Antibody replacements against an HTH LytTR-type domain-containing protein

The starting design is an antibody Fv set against an HTH LytTR-type domain-containing protein from Halalkalibacterium halodurans. All structures and binding outcomes here are computed predictions, and none comes from an experiment.

Target: MKIPAVDSKGNVTLIDHEDILYIVTKIEKVYIHTADEACTPVRTLKEFESLLAQYGFERLDKSNVTNIGQIKYFDRRRRVAYFDKDKKGKWVGVSRRNMQKIRDQWFY

Starting design: VH: QVQLVQSGAEVKKPGSSVKVSCKASGGITGYLLYSWVRQAPGQGLEWMGGIFNRLGIPNYAQKFQGRVTITADESSAYMELSSLRSEDTAVYYCATMNLFSPESDILYWGQGTLVTVSS VL: DIQMTQSPSTLSASVGDRVTITCRASQNIGNDLAWYQQKPGKAPNLLIYKISRLQTGVPSRFSGSGSGTEFTLTISSLQPDDLATYYCQQFDFTTTFGQGTKVEVK

Co-folded model of the target and the binder:
């Protein structure tokens, strides 16, 4: 699925859902995060939750919709999911109610 | 599944303008990326520009900047080429991608519109 | 801007031959590379997208490979119906085509 968005330079770009790490609401704005970019889409977080559910995206707290297949490591103490095993890159928060969505392989 | 129908062939004089239309139908999402591609006789495919219908902001190939205008509405796109020259004689194609769709890796093509520029 | 260079420009082969067409990008383009077949008087038809994914209805003798800046379309056993011009395409919001490779059947 191709998702149109505006990149940090103001250009229209097409994002493949496979490249999305997570989608977040921050200060009433929606951002799509890939490994290297944060882009502004034309749809809401709730709409993305519905559209991307078929591809394994799930809400991990009230402010994100996360590509579960892209998670590499989970920090239990901080309740954050990382998309790199080195824990140096992008991350999302996980609410206590959504902890059942966390897989055992991500603790190692 | 998506079908594109373009306006008919045109014969134009040098210095004039042409406007080609393209209408999308079928399984469209209302979120369409339109592209305009031309092909001169015996030549390759040349991208002219495109537009995402929901933002209305076009992007043009540098070669055509200043001569091409691309606009779109919900189900149609338009390409206008001004200051026509004989080398602008070509078949003009519209193509579209149905965004927010499992099929959004597929580009659907119109039938082409022949524009002939001659004195 | 990205430039796409195809080789060869023209290719002549016999029925049953293995045919290879190469496309080179001026910079890394990721995986949004497509191959098109165009027959005279017709719009281009999509063969392959995402480097190696075969479009529905395309014969299995067509395959795509490559990464980064170098990509290949292969026809494992050329058929008379494969007489056409083939284009590689880099696709984002902007689009760039290779100059085309004309395949003639001997």
């Amino acid at each position: 699925m191709k998702i149109p968005a505006v990149d940090s330079k103001g250009n229209v770009t097409l994002i493949d859902h496979e490249d999305i790490l997570y989608i977040v609401t921050k200060i009433e704005k929606v951002y799509i995060h890939t490994a290297d970019e944060a882009c502004t889409p034309v749809r809401t977080l709730k709409e993305f939750e519905s559209l991307l559910a078929q591809y394994g995206f799930e809400r991990l707290d009230k402010s994100n919709v996360t590509n579960i297949g892209q998670i590499k490591y989970f920090d239990r103490r901080r309740r954050v999911a990382y998309f790199d095993k080195d824990k140096k890159g992008k991350w999302v928060g996980v609410s206590r109610r959504n902890m059942q969505k966390i897989r055992d392989q991500w603790f190692y | 599944q998506v079908q594109l129908v373009q306006s008919g062939a045109e014969v134009k004089k040098p210095g004039s303008s042409v406007k080609v239309s393209c209408k999308a139908s079928g399984g469209i999402t209302g979120y369409l990326l339109y592209s305009w591609v031309r092909q001169a006789p015996g030549q390759g495919l040349e991208w002219m520009g495109g537009i995402f219908n929901r933002l209305g902001i076009p992007n043009y190939a540098q070669k055509f900047q200043g001569r091409v205008t691309i606009t779109a509405d919900e189900s149609s796109a338009y390409m206008e080429l001004s200051s026509l020259r004989s080398e602008d004689t070509a078949v003009y194609y519209c193509a579209t991608m149905n965004l927010f769709s499992p099929e959004s890796d597929i580009l659907y093509w119109g039938q082409g519109t022949l524009v002939t520029v001659s004195s | 801007d990205i430039q796409m260079t195809q080789s060869p420009s023209t290719l002549s082969a016999s029925v049953g031959d293995r045919v290879t067409i190469t496309c080179r990008a001026s910079q890394n383009i990721g995986n949004d590379l497509a191959w098109y077949q165009q027959k005279p008087g017709k719009a281009p038809n999509l063969l392959i997208y995402k480097i190696s994914r075969l479009q529905t209805g395309v014969p299995s003798r067509f395959s795509g490979s490559g990464s980064g800046t170098e990509f290949t379309l292969t026809i494992s056993s050329l058929q008379p119906d494969d007489l056409a011009t083939y284009y590689c395409q880099q696709f984002d919001f902007t689009t760039t085509f290779g100059q085309g490779t004309k395949v003639e059947v001997k």

Numbering runs sequentially along each chain. Binder residues carry VH or VL, and all others belong to the target.

The Fv sits on the target's N-terminal strands. In CDR-H3, VH Phe100 forms a backbone hydrogen bond with target Lys2 and packs against Ile3, Pro4, Val42, Arg43 and Phe48. VH Asp105 and VL Asp32 form salt bridges with Lys2, while VL Lys50 and VL Arg53 pair with Asp16 and Glu18, respectively. VL Phe91 and VL Phe93 rest on Leu14 and Val12. This design is the first baseline, the best so far on which each mutant is built.

Problem 1. Do VH L55E, P58K, F100Y and L107M sacrifice predicted binding strength?

Solution. No, predicted strength improves, and all four carry forward. VH Tyr100 keeps the backbone bond to target Lys2, trading Val42 and Phe48 for the helix residue Leu51. VH Glu55 still packs on Val42, and VH positions 58 and 107 make no steady contact. VL Lys50 gains a salt bridge to Glu18. The altered packing and charge pairing may help, but no single replacement can take the credit.

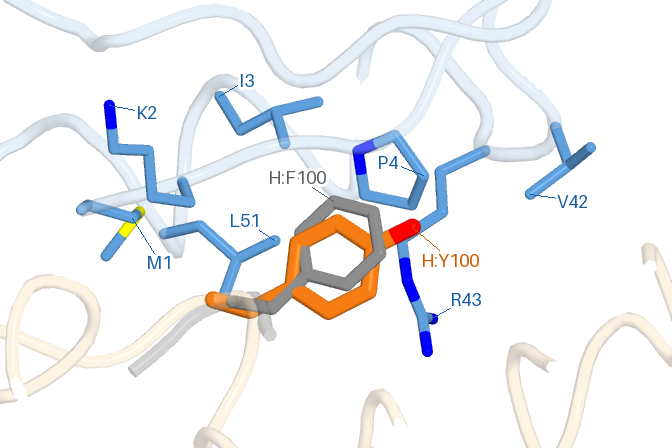
VH F100Y beside target Lys2, Pro4, Arg43 and Leu51, with the old side chain gray, the new one orange and the target's residues blue. Each close-up shows one of several predicted models, with close polar atoms joined by dashes; the text counts only contacts that most of the models share.

Problem 2. Would VH F52W, S104E and D105W likely compromise the modelled hold on the target?

Solution. Yes, severely, and no reliable pose emerges. In the baseline, VH Phe52 lies against target Pro4, Val12 and Leu14, VH Ser104 hydrogen-bonds to the Lys2 backbone, and VH Asp105 pairs with that lysine's charge. Larger side chains may crowd these sites, and tryptophan cannot supply the salt bridge.

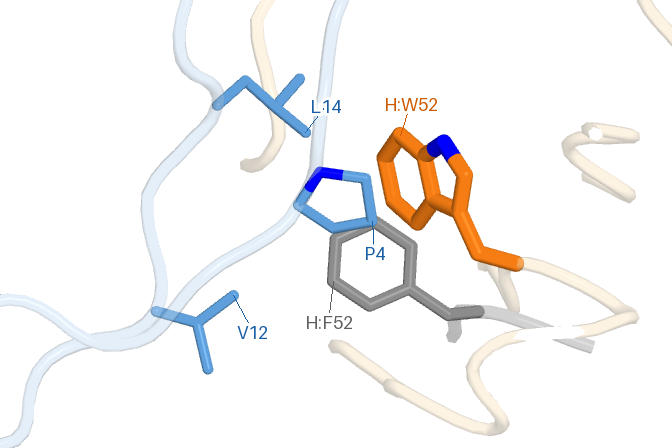
VH F52W with target Pro4, Val12 and Leu14.

Problem 3. Would a mutant with VH P102F, VH D105A and VL F93W be predicted to bind better or worse than the baseline?

Solution. Far worse, with no dependable placement. The negative charge facing target Lys2 at VH 105 is again removed. VH Pro102 only grazes Gln54 and Tyr55, but its rigidity may shape the loop, and VL Trp93 adds bulk where phenylalanine meets Val12. Any of these could be responsible.

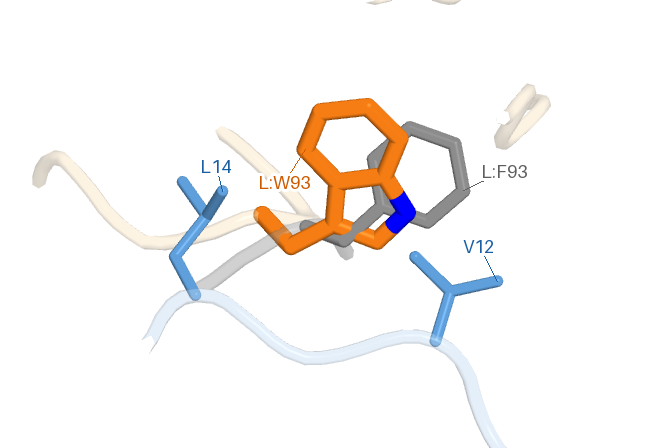
VL F93W with target Val12 and Leu14.

Problem 4. Determine whether predicted binding rises after VH I57L, VH S101V and VL D32N.

Solution. Yes, it rises in the model, making this the baseline. VH Leu57 reaches target Val6 as well as Val12, and VL Phe93 adds packing on Thr13. VH Val101, like the serine before it, only brushes the target. VL Asn32 gives up a salt bridge with Lys2, so that pairing appears dispensable. Broader coverage of the nonpolar strand residues is a plausible source of the gain.

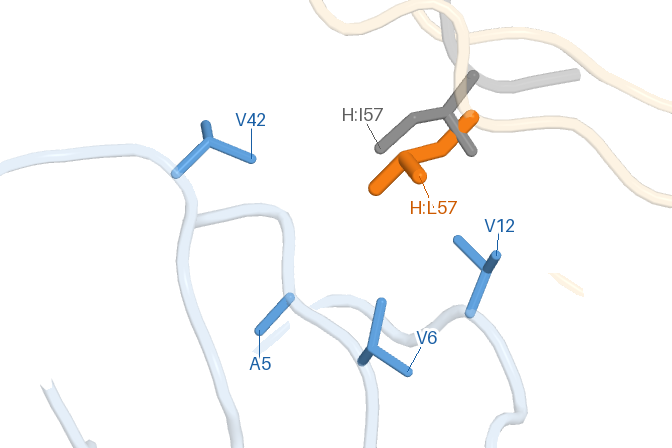
VH I57L with target Ala5, Val6, Val12 and Val42.

Problem 5. Rank VH Y100F with VL R53S against the baseline: which is predicted to bind more strongly?

Solution. The baseline, by a wide predicted margin, and the mutant's pose is uncertain. VH 100 loses its hydroxyl, and VL Ser53 cannot keep arginine's salt bridge with target Glu18. Since the starting design docks with VH Phe100, the lost charge is the likelier cause, though it is not tested alone.

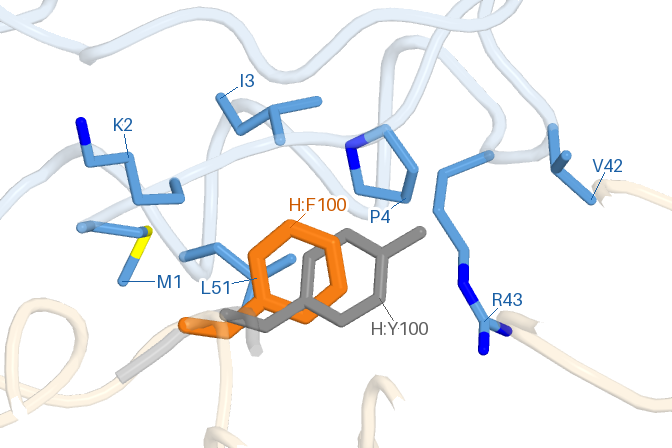
VH Y100F amid target Lys2, Ile3, Pro4, Arg43 and Leu51.

Problem 6. Do VH Y100R and VL F91W sacrifice computed binding strength?

Solution. Yes, computed strength drops heavily, and the Fv finds no convincing position. VH Tyr100 occupies a largely nonpolar site formed by target Ile3, Pro4 and Leu51, with Arg43 alongside. Arginine would bring a positive charge next to another. Tryptophan may also be too large where VL Phe91 meets Leu14.

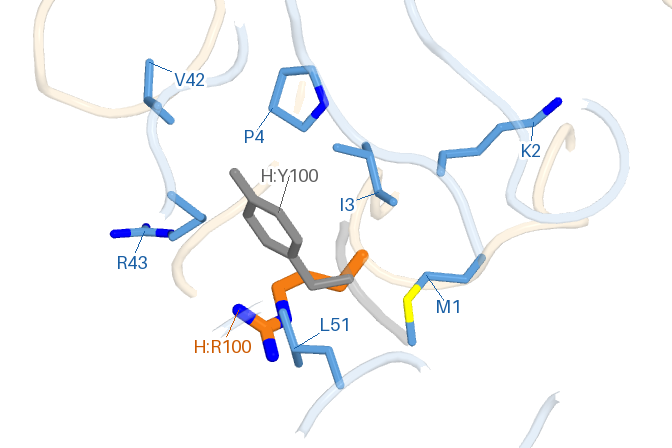
VH Y100R overlaid on the baseline's pose, with target Ile3, Pro4, Arg43 and Leu51.

Problem 7. Would VH E55N, K58Y and S104Q with VL F93M likely compromise the predicted hold?

Solution. Yes, badly, leaving no trustworthy pose. The replacements alter VH Glu55 against target Pro4 and Val42, VH Lys58 at the fringe of Val12, and the VL Phe93 ring over Val12 and Thr13. VH Ser104 is enlarged again, which may suggest limited room beside Met1 and Lys2, but the effects cannot be separated.

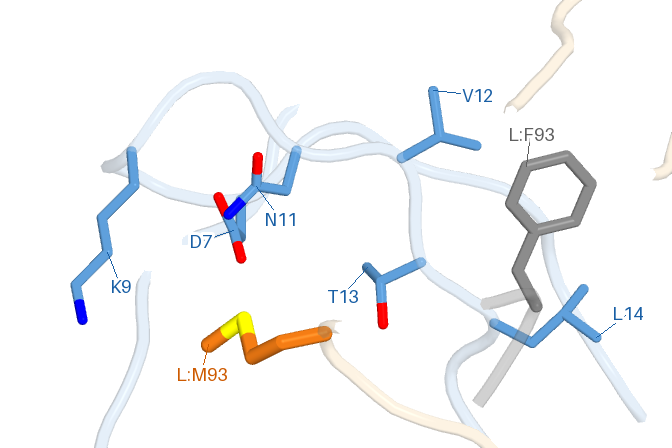
VL F93M overlaid on the baseline's pose, with target Val12, Thr13 and Leu14.

Problem 8. Would VH M97S with VL K50D be expected to bind better or worse than the baseline?

Solution. Worse, in the prediction. VH Ser97 loses methionine's packing on target Lys2, and VL Asp50 loses the salt bridges to Asp16 and Glu18. An acid facing that acidic patch is probably unfavorable. New contacts to Lys2 from VL Asn32 and VL Phe91 evidently do not compensate.

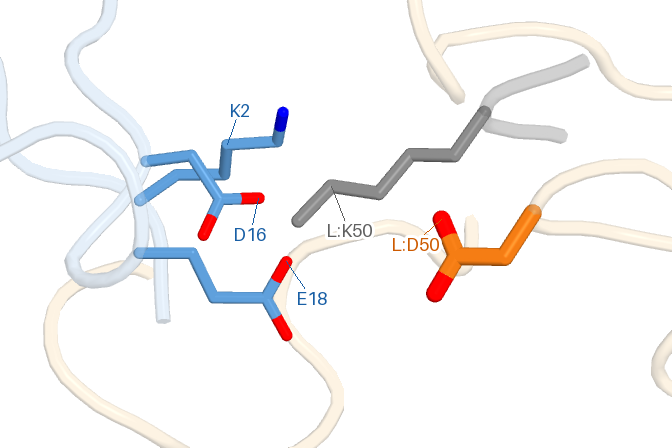
VL K50D with target Lys2, Asp16 and Glu18.

Problem 9. Determine whether computed binding rises after VH I28N.

Solution. Yes, computed binding rises, and the replacement joins the baseline. Neither residue at this CDR-H1 position touches the target steadily. Elsewhere, VH Leu57 gains target Pro4, and VH Leu99 and VL Phe93 gain Leu14, while VH Phe52 leaves Val12 and Leu14. The effect may be indirect, as the contacts do not show how asparagine helps.

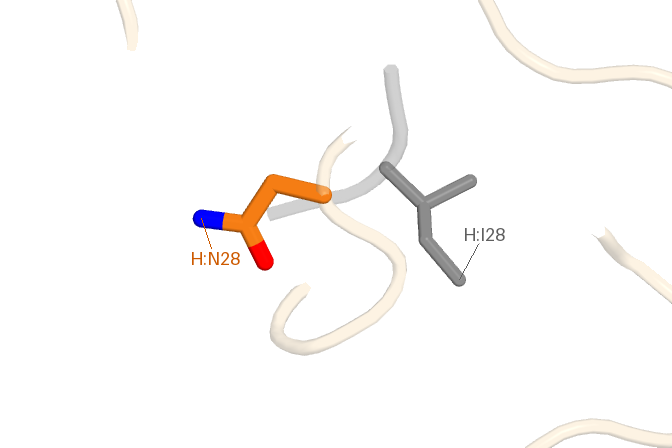
VH I28N, with no target residue near enough to be drawn.

Problem 10. Rank VH V101F with VL K50S against the baseline: which has the stronger predicted binding?

Solution. The baseline is predicted to be far stronger, and the mutant cannot be placed with confidence. Serine removes the VL Lys50 bridges to target Asp16 and Glu18. Yet the mutant with VL Asp50 keeps a pose, so a bulky ring at VH 101, where valine just skims Met1 and Lys2, may share the blame.

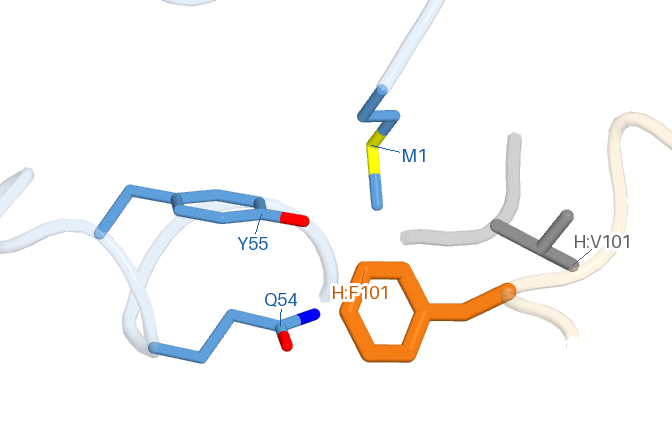
VH V101F overlaid on the baseline's pose, with target Met1, Gln54 and Tyr55.

Problem 11. Do VH L33I and Y100M sacrifice modelled binding strength?

Solution. Yes, the modelled loss is large. VH Met100 preserves the backbone bond to target Lys2 and packing on Ile3, Pro4 and Arg43, but misses Leu51. VH Ile33, branched closer to the backbone than leucine, nearly loses Leu14. Both remain hydrophobic, so shape seems to matter as well as nonpolar character.

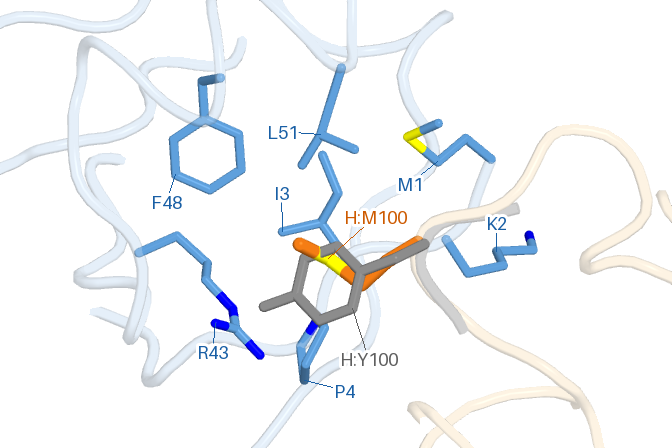
VH Y100M amid target Ile3, Pro4, Arg43 and Leu51.

Problem 12. Would VH E55Y with VL N32G and F91Y likely compromise the computed hold?

Solution. Yes, the computed hold weakens greatly. VH Tyr55 keeps target Val42 but forfeits the salt bridge that glutamate makes with Arg43 in this baseline. VL Gly32 loses asparagine's hydrogen bond to Lys2, and VL Tyr91 leaves Leu14 and only grazes Lys2. These losses probably outweigh a new hydrogen bond from VL Asn31 to Asp16.

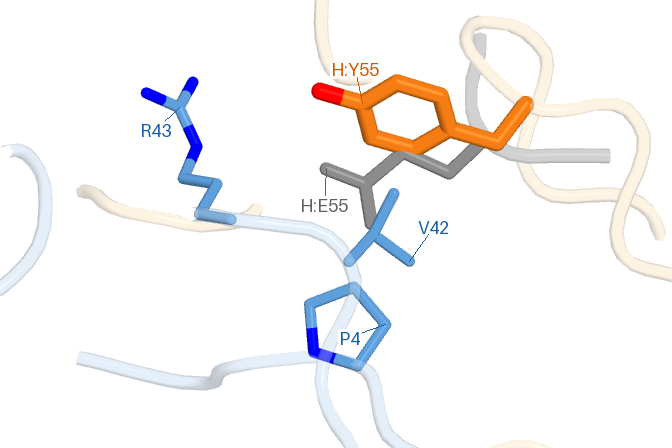
VH E55Y with target Pro4, Val42 and Arg43.

Problem 13. Would VH M97L, Y100F and V101S with VL F91L be predicted to bind better or worse than the baseline?

Solution. Predicted binding is worse. VH Phe100 retains tyrosine's contacts and adds target Met1, while VH 97 and 101 stay marginal. VL Leu91 loses Leu14, VH Tyr31 lets go of Arg43, and VL Lys50 sits near the like charge of Lys2. The cost may therefore lie outside VH 100.

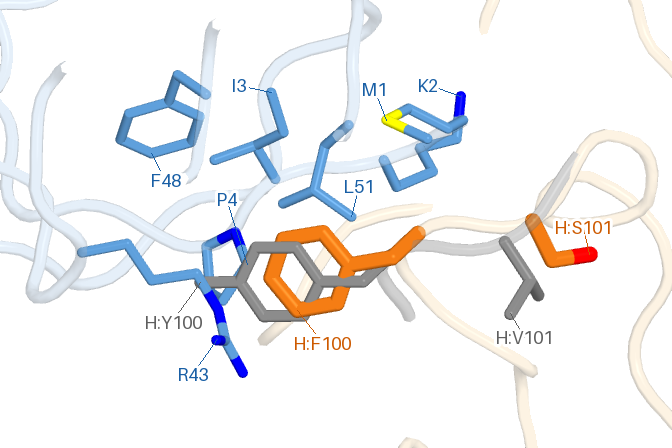
VH Y100F and V101S with target Met1, Lys2, Pro4, Arg43 and Leu51.

Problem 14. Determine whether modelled binding rises after VH Y31L and VL G30K.

Solution. Yes, modelled binding rises, and both replacements are kept. VH Leu31 surrenders tyrosine's hydrogen bond and packing with target Arg43, VH Arg54 comes close to that same positive residue, and VH Met97 regains packing on Lys2. VL Lys30 only brushes Asp19, although its charge may suit the acidic surroundings. The contacts do not clearly explain the gain.

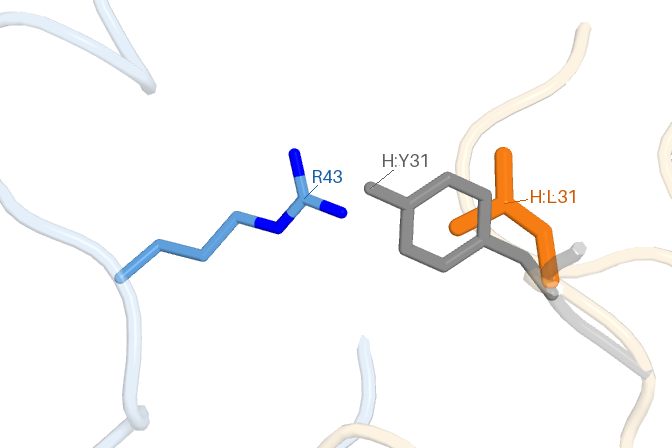
VH Y31L with target Arg43.

Problem 15. Rank VL T94I against the baseline: which is expected to bind more strongly?

Solution. Neither; they look equivalent in the prediction, so the baseline stays. VL Ile94 packs on target Asn11, where threonine has no steady contact, and VH Asn59 gains packing and a hydrogen bond to the Val12 backbone. A nonpolar side chain may gain little against polar asparagine, and added contacts need not improve a design.

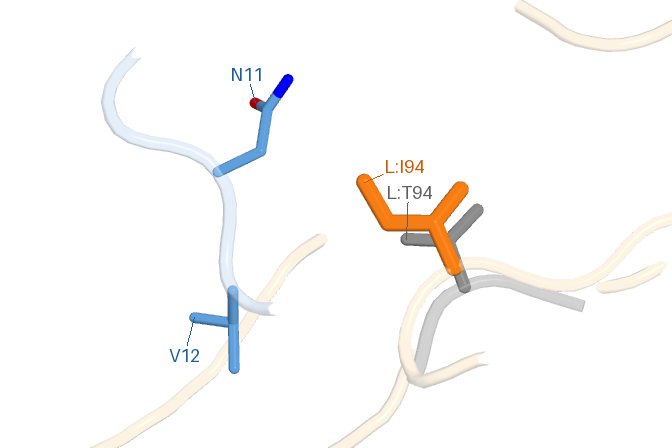
VL T94I with target Asn11 and Val12.

Problem 16. Does VH M97I sacrifice predicted binding strength?

Solution. No, predicted strength is about the same, and the baseline is retained. VH Ile97 loses methionine's packing on target Lys2, while VL Asp92 gains packing on Thr13. The methionine contact thus seems expendable, which points toward VL K50D as the main cost in Problem 8.

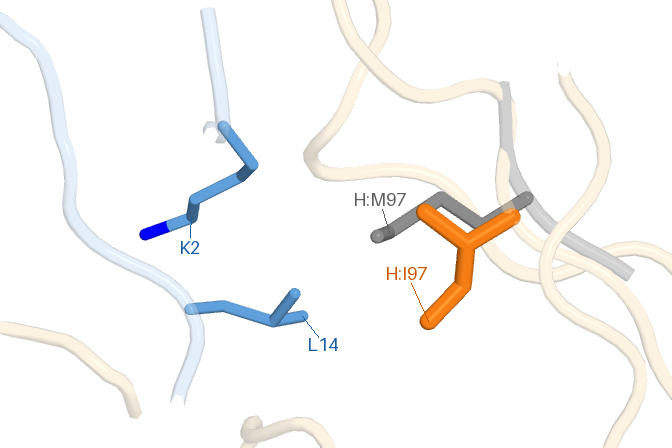
VH M97I with target Lys2 and Leu14.

The best design is the mutant from Problem 14, carrying VH I28N, Y31L, L55E, I57L, P58K, F100Y, S101V and L107M with VL G30K and D32N. It is predicted to bind far better than the starting design, with a confidently modelled interface.

Final design: VH: QVQLVQSGAEVKKPGSSVKVSCKASGGNTGLLLYSWVRQAPGQGLEWMGGIFNREGLKNYAQKFQGRVTITADESSAYMELSSLRSEDTAVYYCATMNLYVPESDIMYWGQGTLVTVSS VL: DIQMTQSPSTLSASVGDRVTITCRASQNIKNNLAWYQQKPGKAPNLLIYKISRLQTGVPSRFSGSGSGTEFTLTISSLQPDDLATYYCQQFDFTTTFGQGTKVEVK

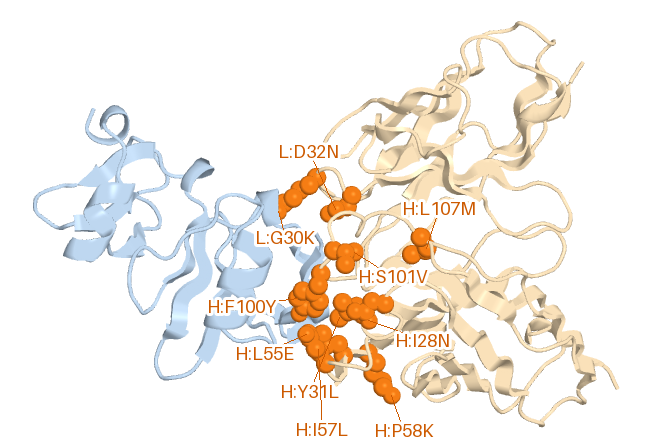
The whole final complex, with the target pale blue, the binder pale orange and side chains that differ from the start as orange spheres.

The predictions favor an aromatic residue at VH 100, tyrosine in the best design, lying against target Ile3, Pro4, Arg43 and Leu51 while its backbone bonds to Lys2. Around Lys2, they favor small, polar VH Ser104, acidic VH Asp105 and hydrogen-bonding VL Asn32, with VL Phe91 packed alongside. The strand surface of Pro4, Val12 and Leu14 suits leucines at VH 33, 57 and 99 and phenylalanines at VH 52 and VL 93. Beside it, they favor complementary charges: VL Lys50 for Asp16 and Glu18, VH Glu55 for Arg43, and probably VL Arg53.

The predictions discourage removing those charges, putting tryptophan in place of the interface phenylalanines, enlarging VH Ser104, or placing arginine or methionine at VH 100. Because these replacements come in combination, each warning is an inference. VH 97 and VL 94 each tolerate isoleucine, with no predicted benefit.